A phenylalanine on a target loop, within reach of both of the binder's contacting helices, marked the site on the FKBP-type PPIase domain of trigger factor from Oleidesulfovibrio alaskensis. Every structure and outcome here was a model's prediction, not a laboratory measurement.

The target: GEIAVLDFAAYENGEPIAGVAADNFELNLGGNQALVDFEELVKRAVPGEATEGDVTFPEDFINPEFAGKTVTMKVTVHAVKERKLP

The starting minibinder: GLQDILNAMLELRSKVEAFFKNGDTDVKKISAVIENAASKFAKVFKENEDKPEFGLLRFQMTLFVQSLRGKVNSPGKELLDFILESIKRFQQ

This is the structural model for those sequences.
Amino acid sequence: GEIAVLDFAAYENGEPIAGVAADNFELNLGGNQALVDFEELVKRAVPGEATEGDVTFPEDFINPEFAGKTVTMKVTVHAVKERKLP
Amino acid sequence: GLQDILNAMLELRSKVEAFFKNGDTDVKKISAVIENAASKFAKVFKENEDKPEFGLLRFQMTLFVQSLRGKVNSPGKELLDFILESIKRFQQ
């Protein structure tokens, strides 16, 4: 499998949402590590370019600030690397 | 595993409750407790990176930590209430 190394940030009405951001997040592609909408966004991203799309959080999401909400997610993929197993 | 994540969240809750009870608003102390919890989450996810049930959870805990970081200047009720509700949701 492959691992994408990416930055992401979320926006609501053009304003960044505090707490919905990460730098150098590692996403295991095809491993169900993220929301379907987020994983699709990452898969269509051109490495090195910012790509945007809507992501809907499920109602039972752990973070209550985002449960049941749809946000605009901006992603920049830096690299894709092979997943290493011990 | 999952119990280690919950244990780290409960430890975080306990430390933040102590800050609230003592009126301690030192951002450096609060940040240190948050980063310690983040380190414990990262260790669990590293140890379980080959298990699919940890995929979405890793994303959820990443956002949880980022929300905590955004609340370090509000260490009282807002931060504590956020942690309490998040633990409830984790246990569902």

That phenylalanine was target F61. The binder's third helix lay against it and the neighboring hydrophobic residues, while the fourth covered the target loop around I62 and P64. Each round altered the template, meaning the best design so far.

Round 1 made P52H in helix 3, where the proline grazed target G31 and N32. The change was predicted to be harmless and was not kept. The histidine hydrogen-bonded to target R83, apparently to little benefit.

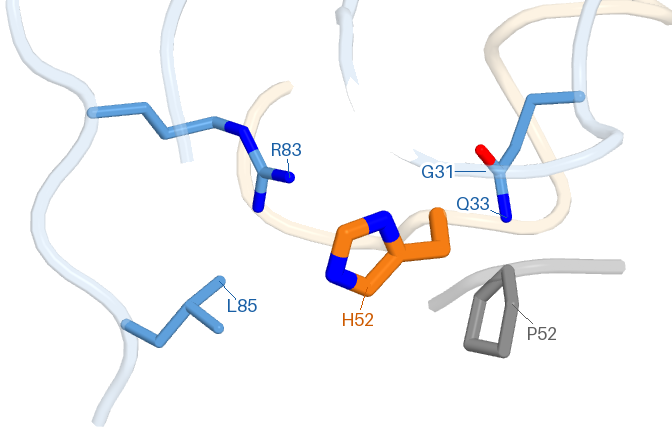
P52H with target G31, Q33, R83 and L85, the old side chain in gray, the new in orange and the target's residues in blue. These views use one predicted model apiece and draw its polar contacts as dashes; the text goes by what most predictions agree on, which may be fewer bonds.

Round 2 tried L56F, enlarging a helix 3 leucine that rested on target A34 and L35. It was predicted to impair binding severely. The model found no reliable binding mode, perhaps because the rigid ring fitted poorly against this loop.

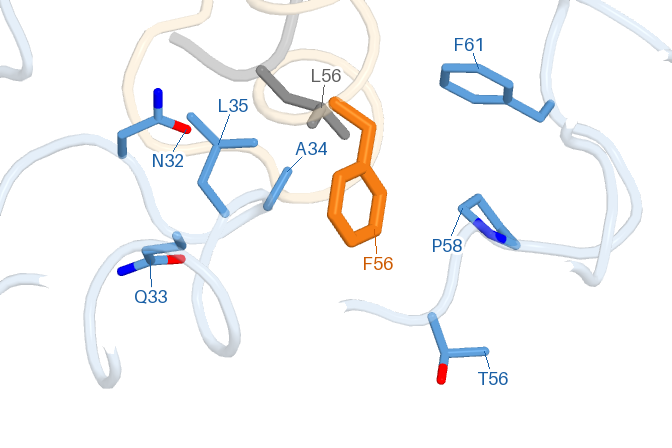
L56F near target Q33, A34, L35 and F61.

In round 3, K71N replaced a helix 3 lysine salt-bridged to target E65. Predicted binding was about the same, and the lysine stayed. The asparagine scarcely reached E65, suggesting that the charge pair contributed little.

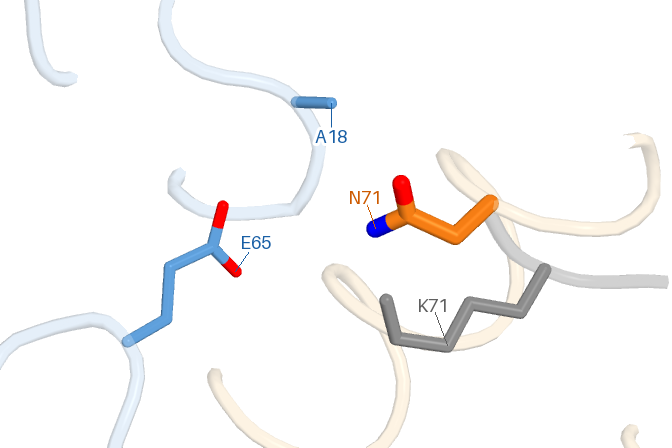
K71N with target A18 and E65.

Round 4 introduced L56K at the leucine lying on target A34 and L35. It was expected neither to help nor to hurt, and was not adopted. The lysine leaned on target Q33 and made a hydrogen bond between their backbones, possibly offsetting the lost contacts.

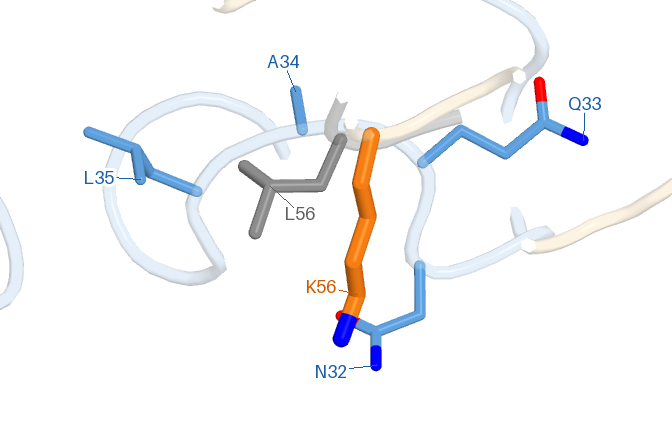
L56K beside target N32, Q33, A34 and L35.

Round 5 made R58K in helix 3, where the arginine lay against target F25 and E26 and hydrogen-bonded to the E26 backbone. This was predicted to be harmless, leaving the template unchanged. Lysine, also long and positive, preserved that bond and the F25 contact.

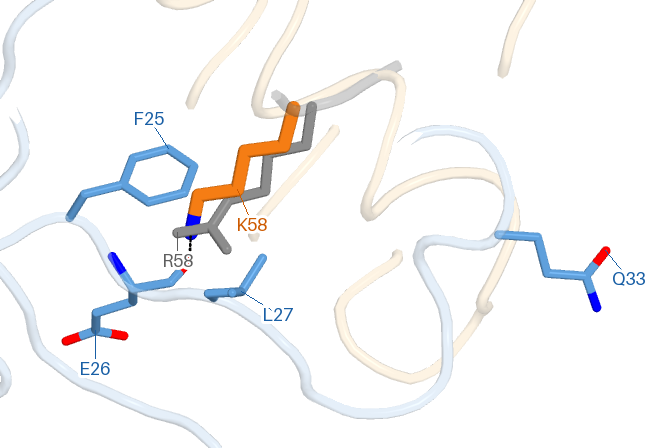
R58K with target F25, E26, L27 and Q33.

Round 6 tested F90N in helix 4, whose ring touched target I62. The variant was far less likely to bind, by the model, and could not be placed with confidence. A small polar amide probably could not cover the isoleucine as the ring had.

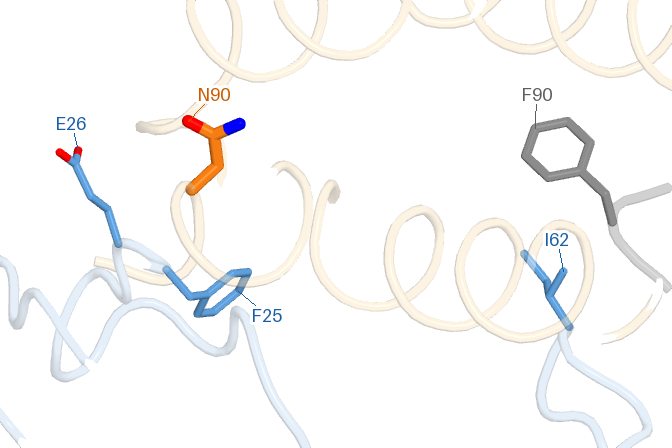
F90N laid onto the template's pose, with target F25, E26 and I62.

Round 7 brought L63F to a helix 3 leucine seated among target F8, V20, F57 and F61. It was predicted to improve binding and entered the template. The ring kept those partners and reached target F66 and M73, while its backbone hydrogen-bonded to target N63. Fuller occupation of this aromatic pocket likely outweighed the contacts lost between binder F59 and target F8, and between binder Q66 and target G19.

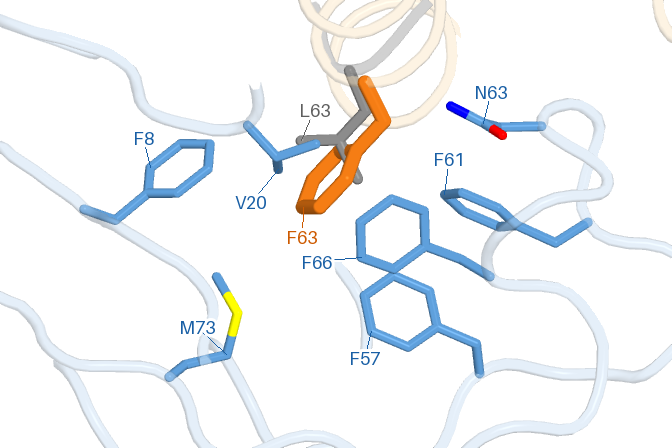
L63F among target F8, V20, F57, F61, F66 and M73.

Round 8 made S86F at a helix 4 serine that just brushed target I62 and P64. This was expected to hurt greatly. No dependable complex emerged, so there may have been too little room for a ring.

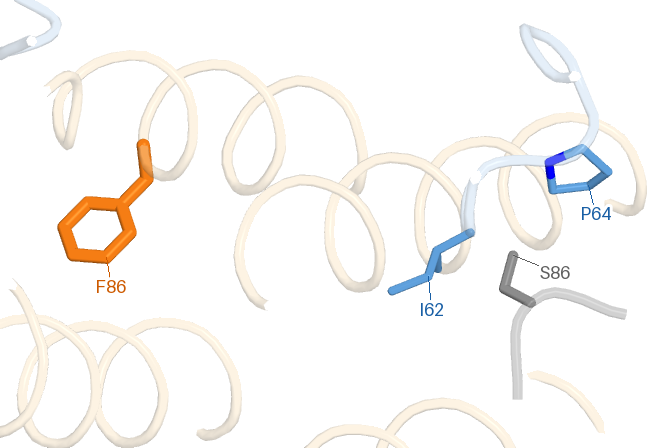
S86F laid onto the template's pose, with target I62 and P64.

Round 9 repeated L56K, now alongside binder F63, with the leucine touching target A34. The variant was expected to be a much weaker binder and had no trustworthy placement. The contacts did not explain the contrast with round 4, but tolerance evidently could depend on the template.

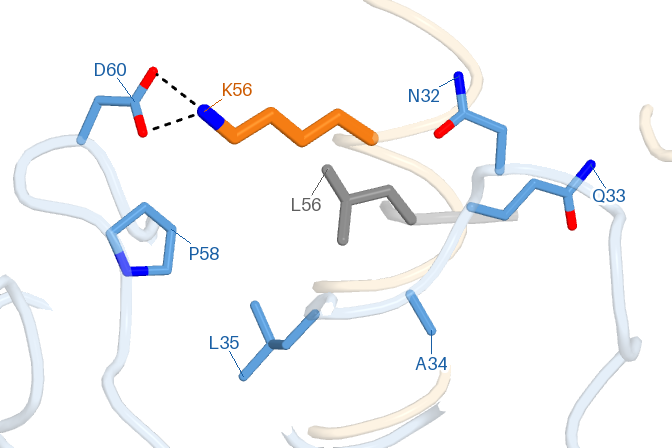
L56K near target Q33, A34, L35, P58 and D60.

In round 10, F64N replaced a helix 3 ring that hardly met target N63. It was predicted to be very harmful, and the binding mode became uncertain. The ring may have supported the binder's own fold, a role that target contacts would not reveal.

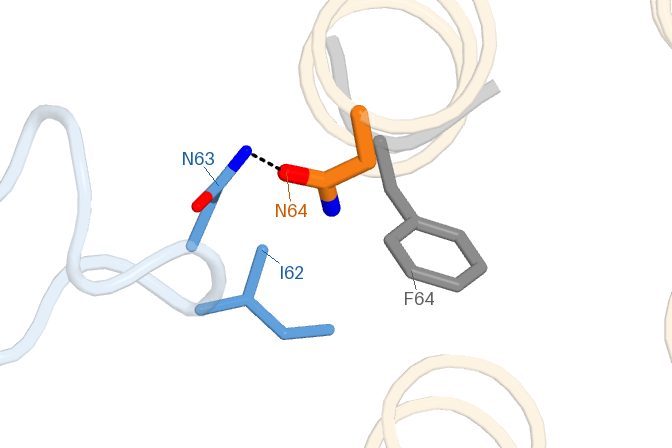
F64N with target I62 and N63.

Round 11 tried R58P at the arginine that touched target F25 and bonded to the E26 backbone. By the model, binding became far less likely, with no convincing arrangement. Proline cannot donate that hydrogen bond and probably distorted the helix too.

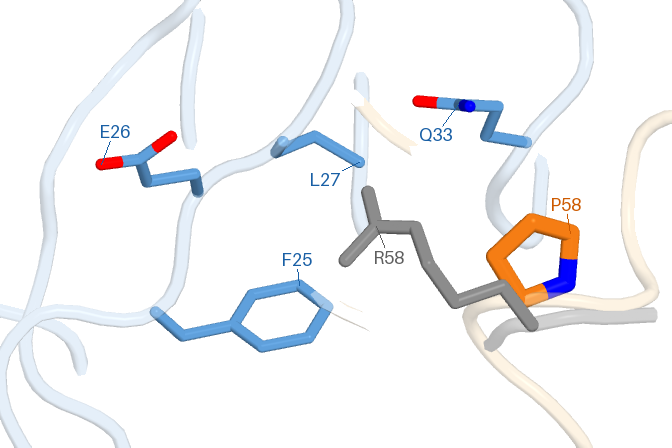
R58P with target F25, E26, L27 and Q33.

Round 12 made R58N at the same arginine beside target F25 and E26. It was predicted to impair binding, so arginine remained. The asparagine only skimmed both residues, presumably lacking the reach of arginine or lysine.

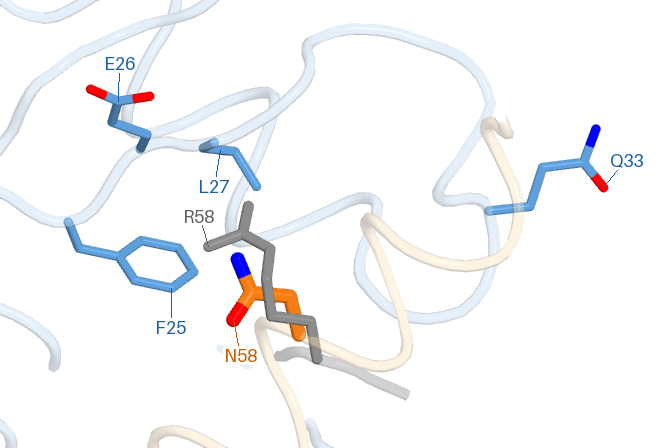
R58N with target F25, E26, L27 and Q33.

Round 13 placed A42D in helix 2, where the alanine had no lasting contact with the target. The change was predicted to be helpful and was carried forward. The aspartate made no lasting contact either, leaving the gain unexplained.

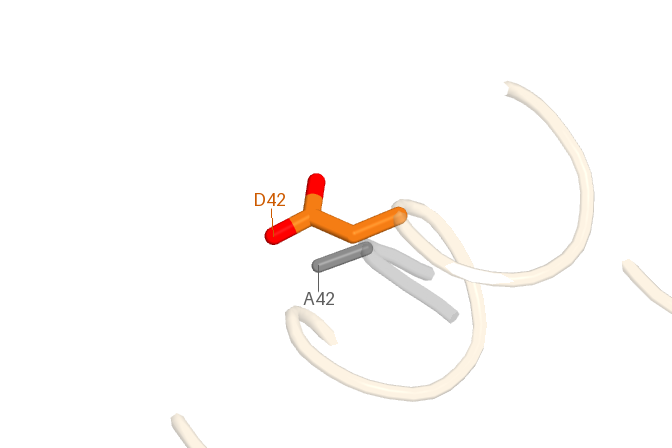
A42D, with no target residue near enough to be drawn.

Round 14 tested Q66L in helix 3, where the glutamine touched target A21 and A22 and hydrogen-bonded to the A21 backbone. The variant was expected to be a stronger binder and became the template. Leucine settled against target F8, V20 and A21, although binder F59 lost touch with target F25. Extending the nonpolar cover beside binder F63 seemed worth more than the hydrogen bond.

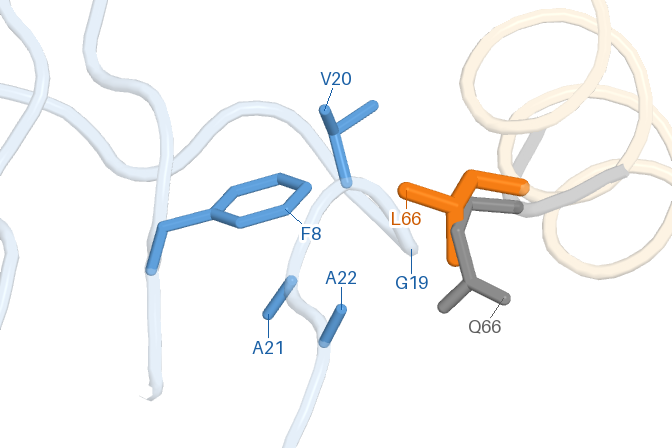
Q66L with target F8, G19, V20, A21 and A22.

Round 15 applied L66S to that leucine on target F8, V20 and A21. It was predicted to impair binding sharply. Serine kept the V20 contact and bonded to the A21 backbone, and binder F59 regained target F25. However, serine did not reach F8, again suggesting that hydrophobic bulk mattered most here.

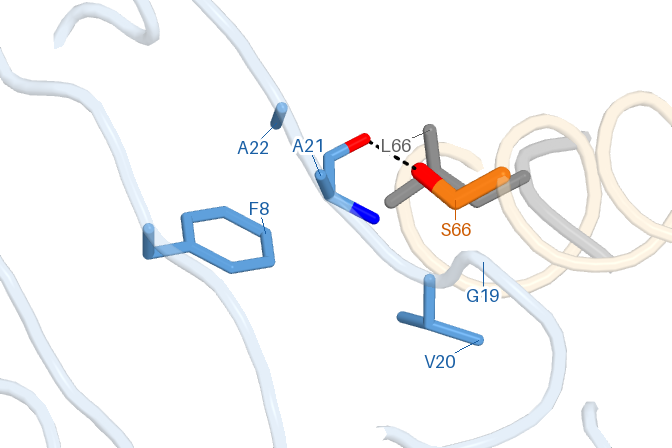
L66S with target F8, G19, V20, A21 and A22.

Round 16 made L56M at the leucine resting on target A34. It was predicted to be harmless, and leucine was retained. Methionine touched target A34 and L35, its flexible nonpolar chain apparently an adequate substitute.

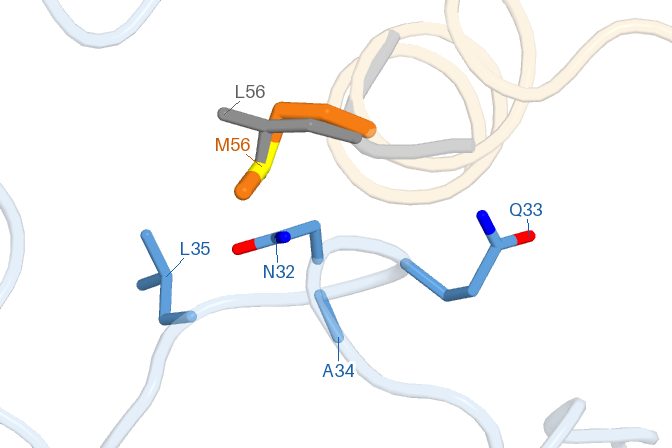
L56M beside target N32, Q33, A34 and L35.

Round 17 tried F59L, shrinking a helix 3 residue that met target A34, L35, F38 and F61. This was expected to hurt and was dropped. Leucine touched target F25, L35 and F38 but missed A34 and F61, and binder L56 also lost A34. The ring probably spanned this patch better.

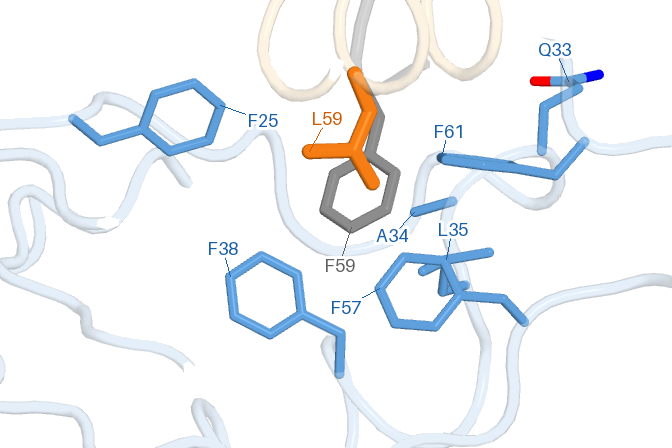
F59L among target F25, A34, L35, F38, F57 and F61.

The best design carried A42D/L63F/Q66L. By the model, it was far more likely to bind than the starting design, and its interface was predicted with confidence.

Its sequence: GLQDILNAMLELRSKVEAFFKNGDTDVKKISAVIENAASKFDKVFKENEDKPEFGLLRFQMTFFVLSLRGKVNSPGKELLDFILESIKRFQQ

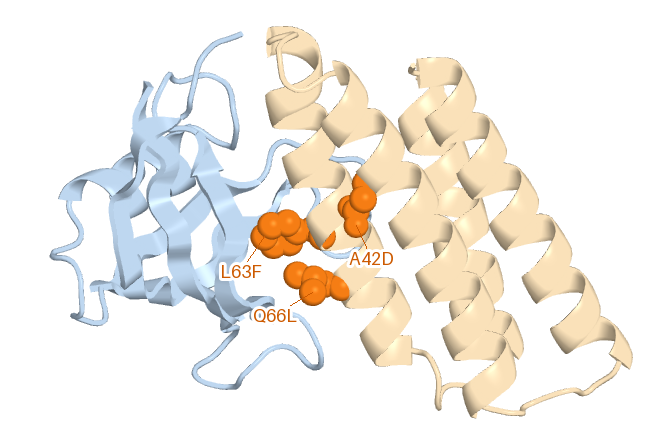
The whole final complex, with the target in pale blue, the binder in pale orange and the side chains that differ from the start as orange spheres.

Overall, the predictions favored a hydrophobic face on binder helix 3: phenylalanine at 59 against target L35, F38 and F61, phenylalanine at 63 in the aromatic pocket, and leucine at 66 over target F8 and V20. They also favored a long positive side chain at 58 to reach the target E26 backbone, leucine or methionine at 56, and retention of binder F64 and F90. Aspartate at 42 was expected to help for reasons unknown, while the salt bridge from binder K71 appeared dispensable.

The predictions disfavored phenylalanine at binder positions 56 and 86, proline or asparagine at 58, and small polar residues at 64, 66 and 90. Lysine at 56 was tolerated in the starting design but not alongside binder F63, so a change predicted to be harmless deserved a fresh check whenever the template changed.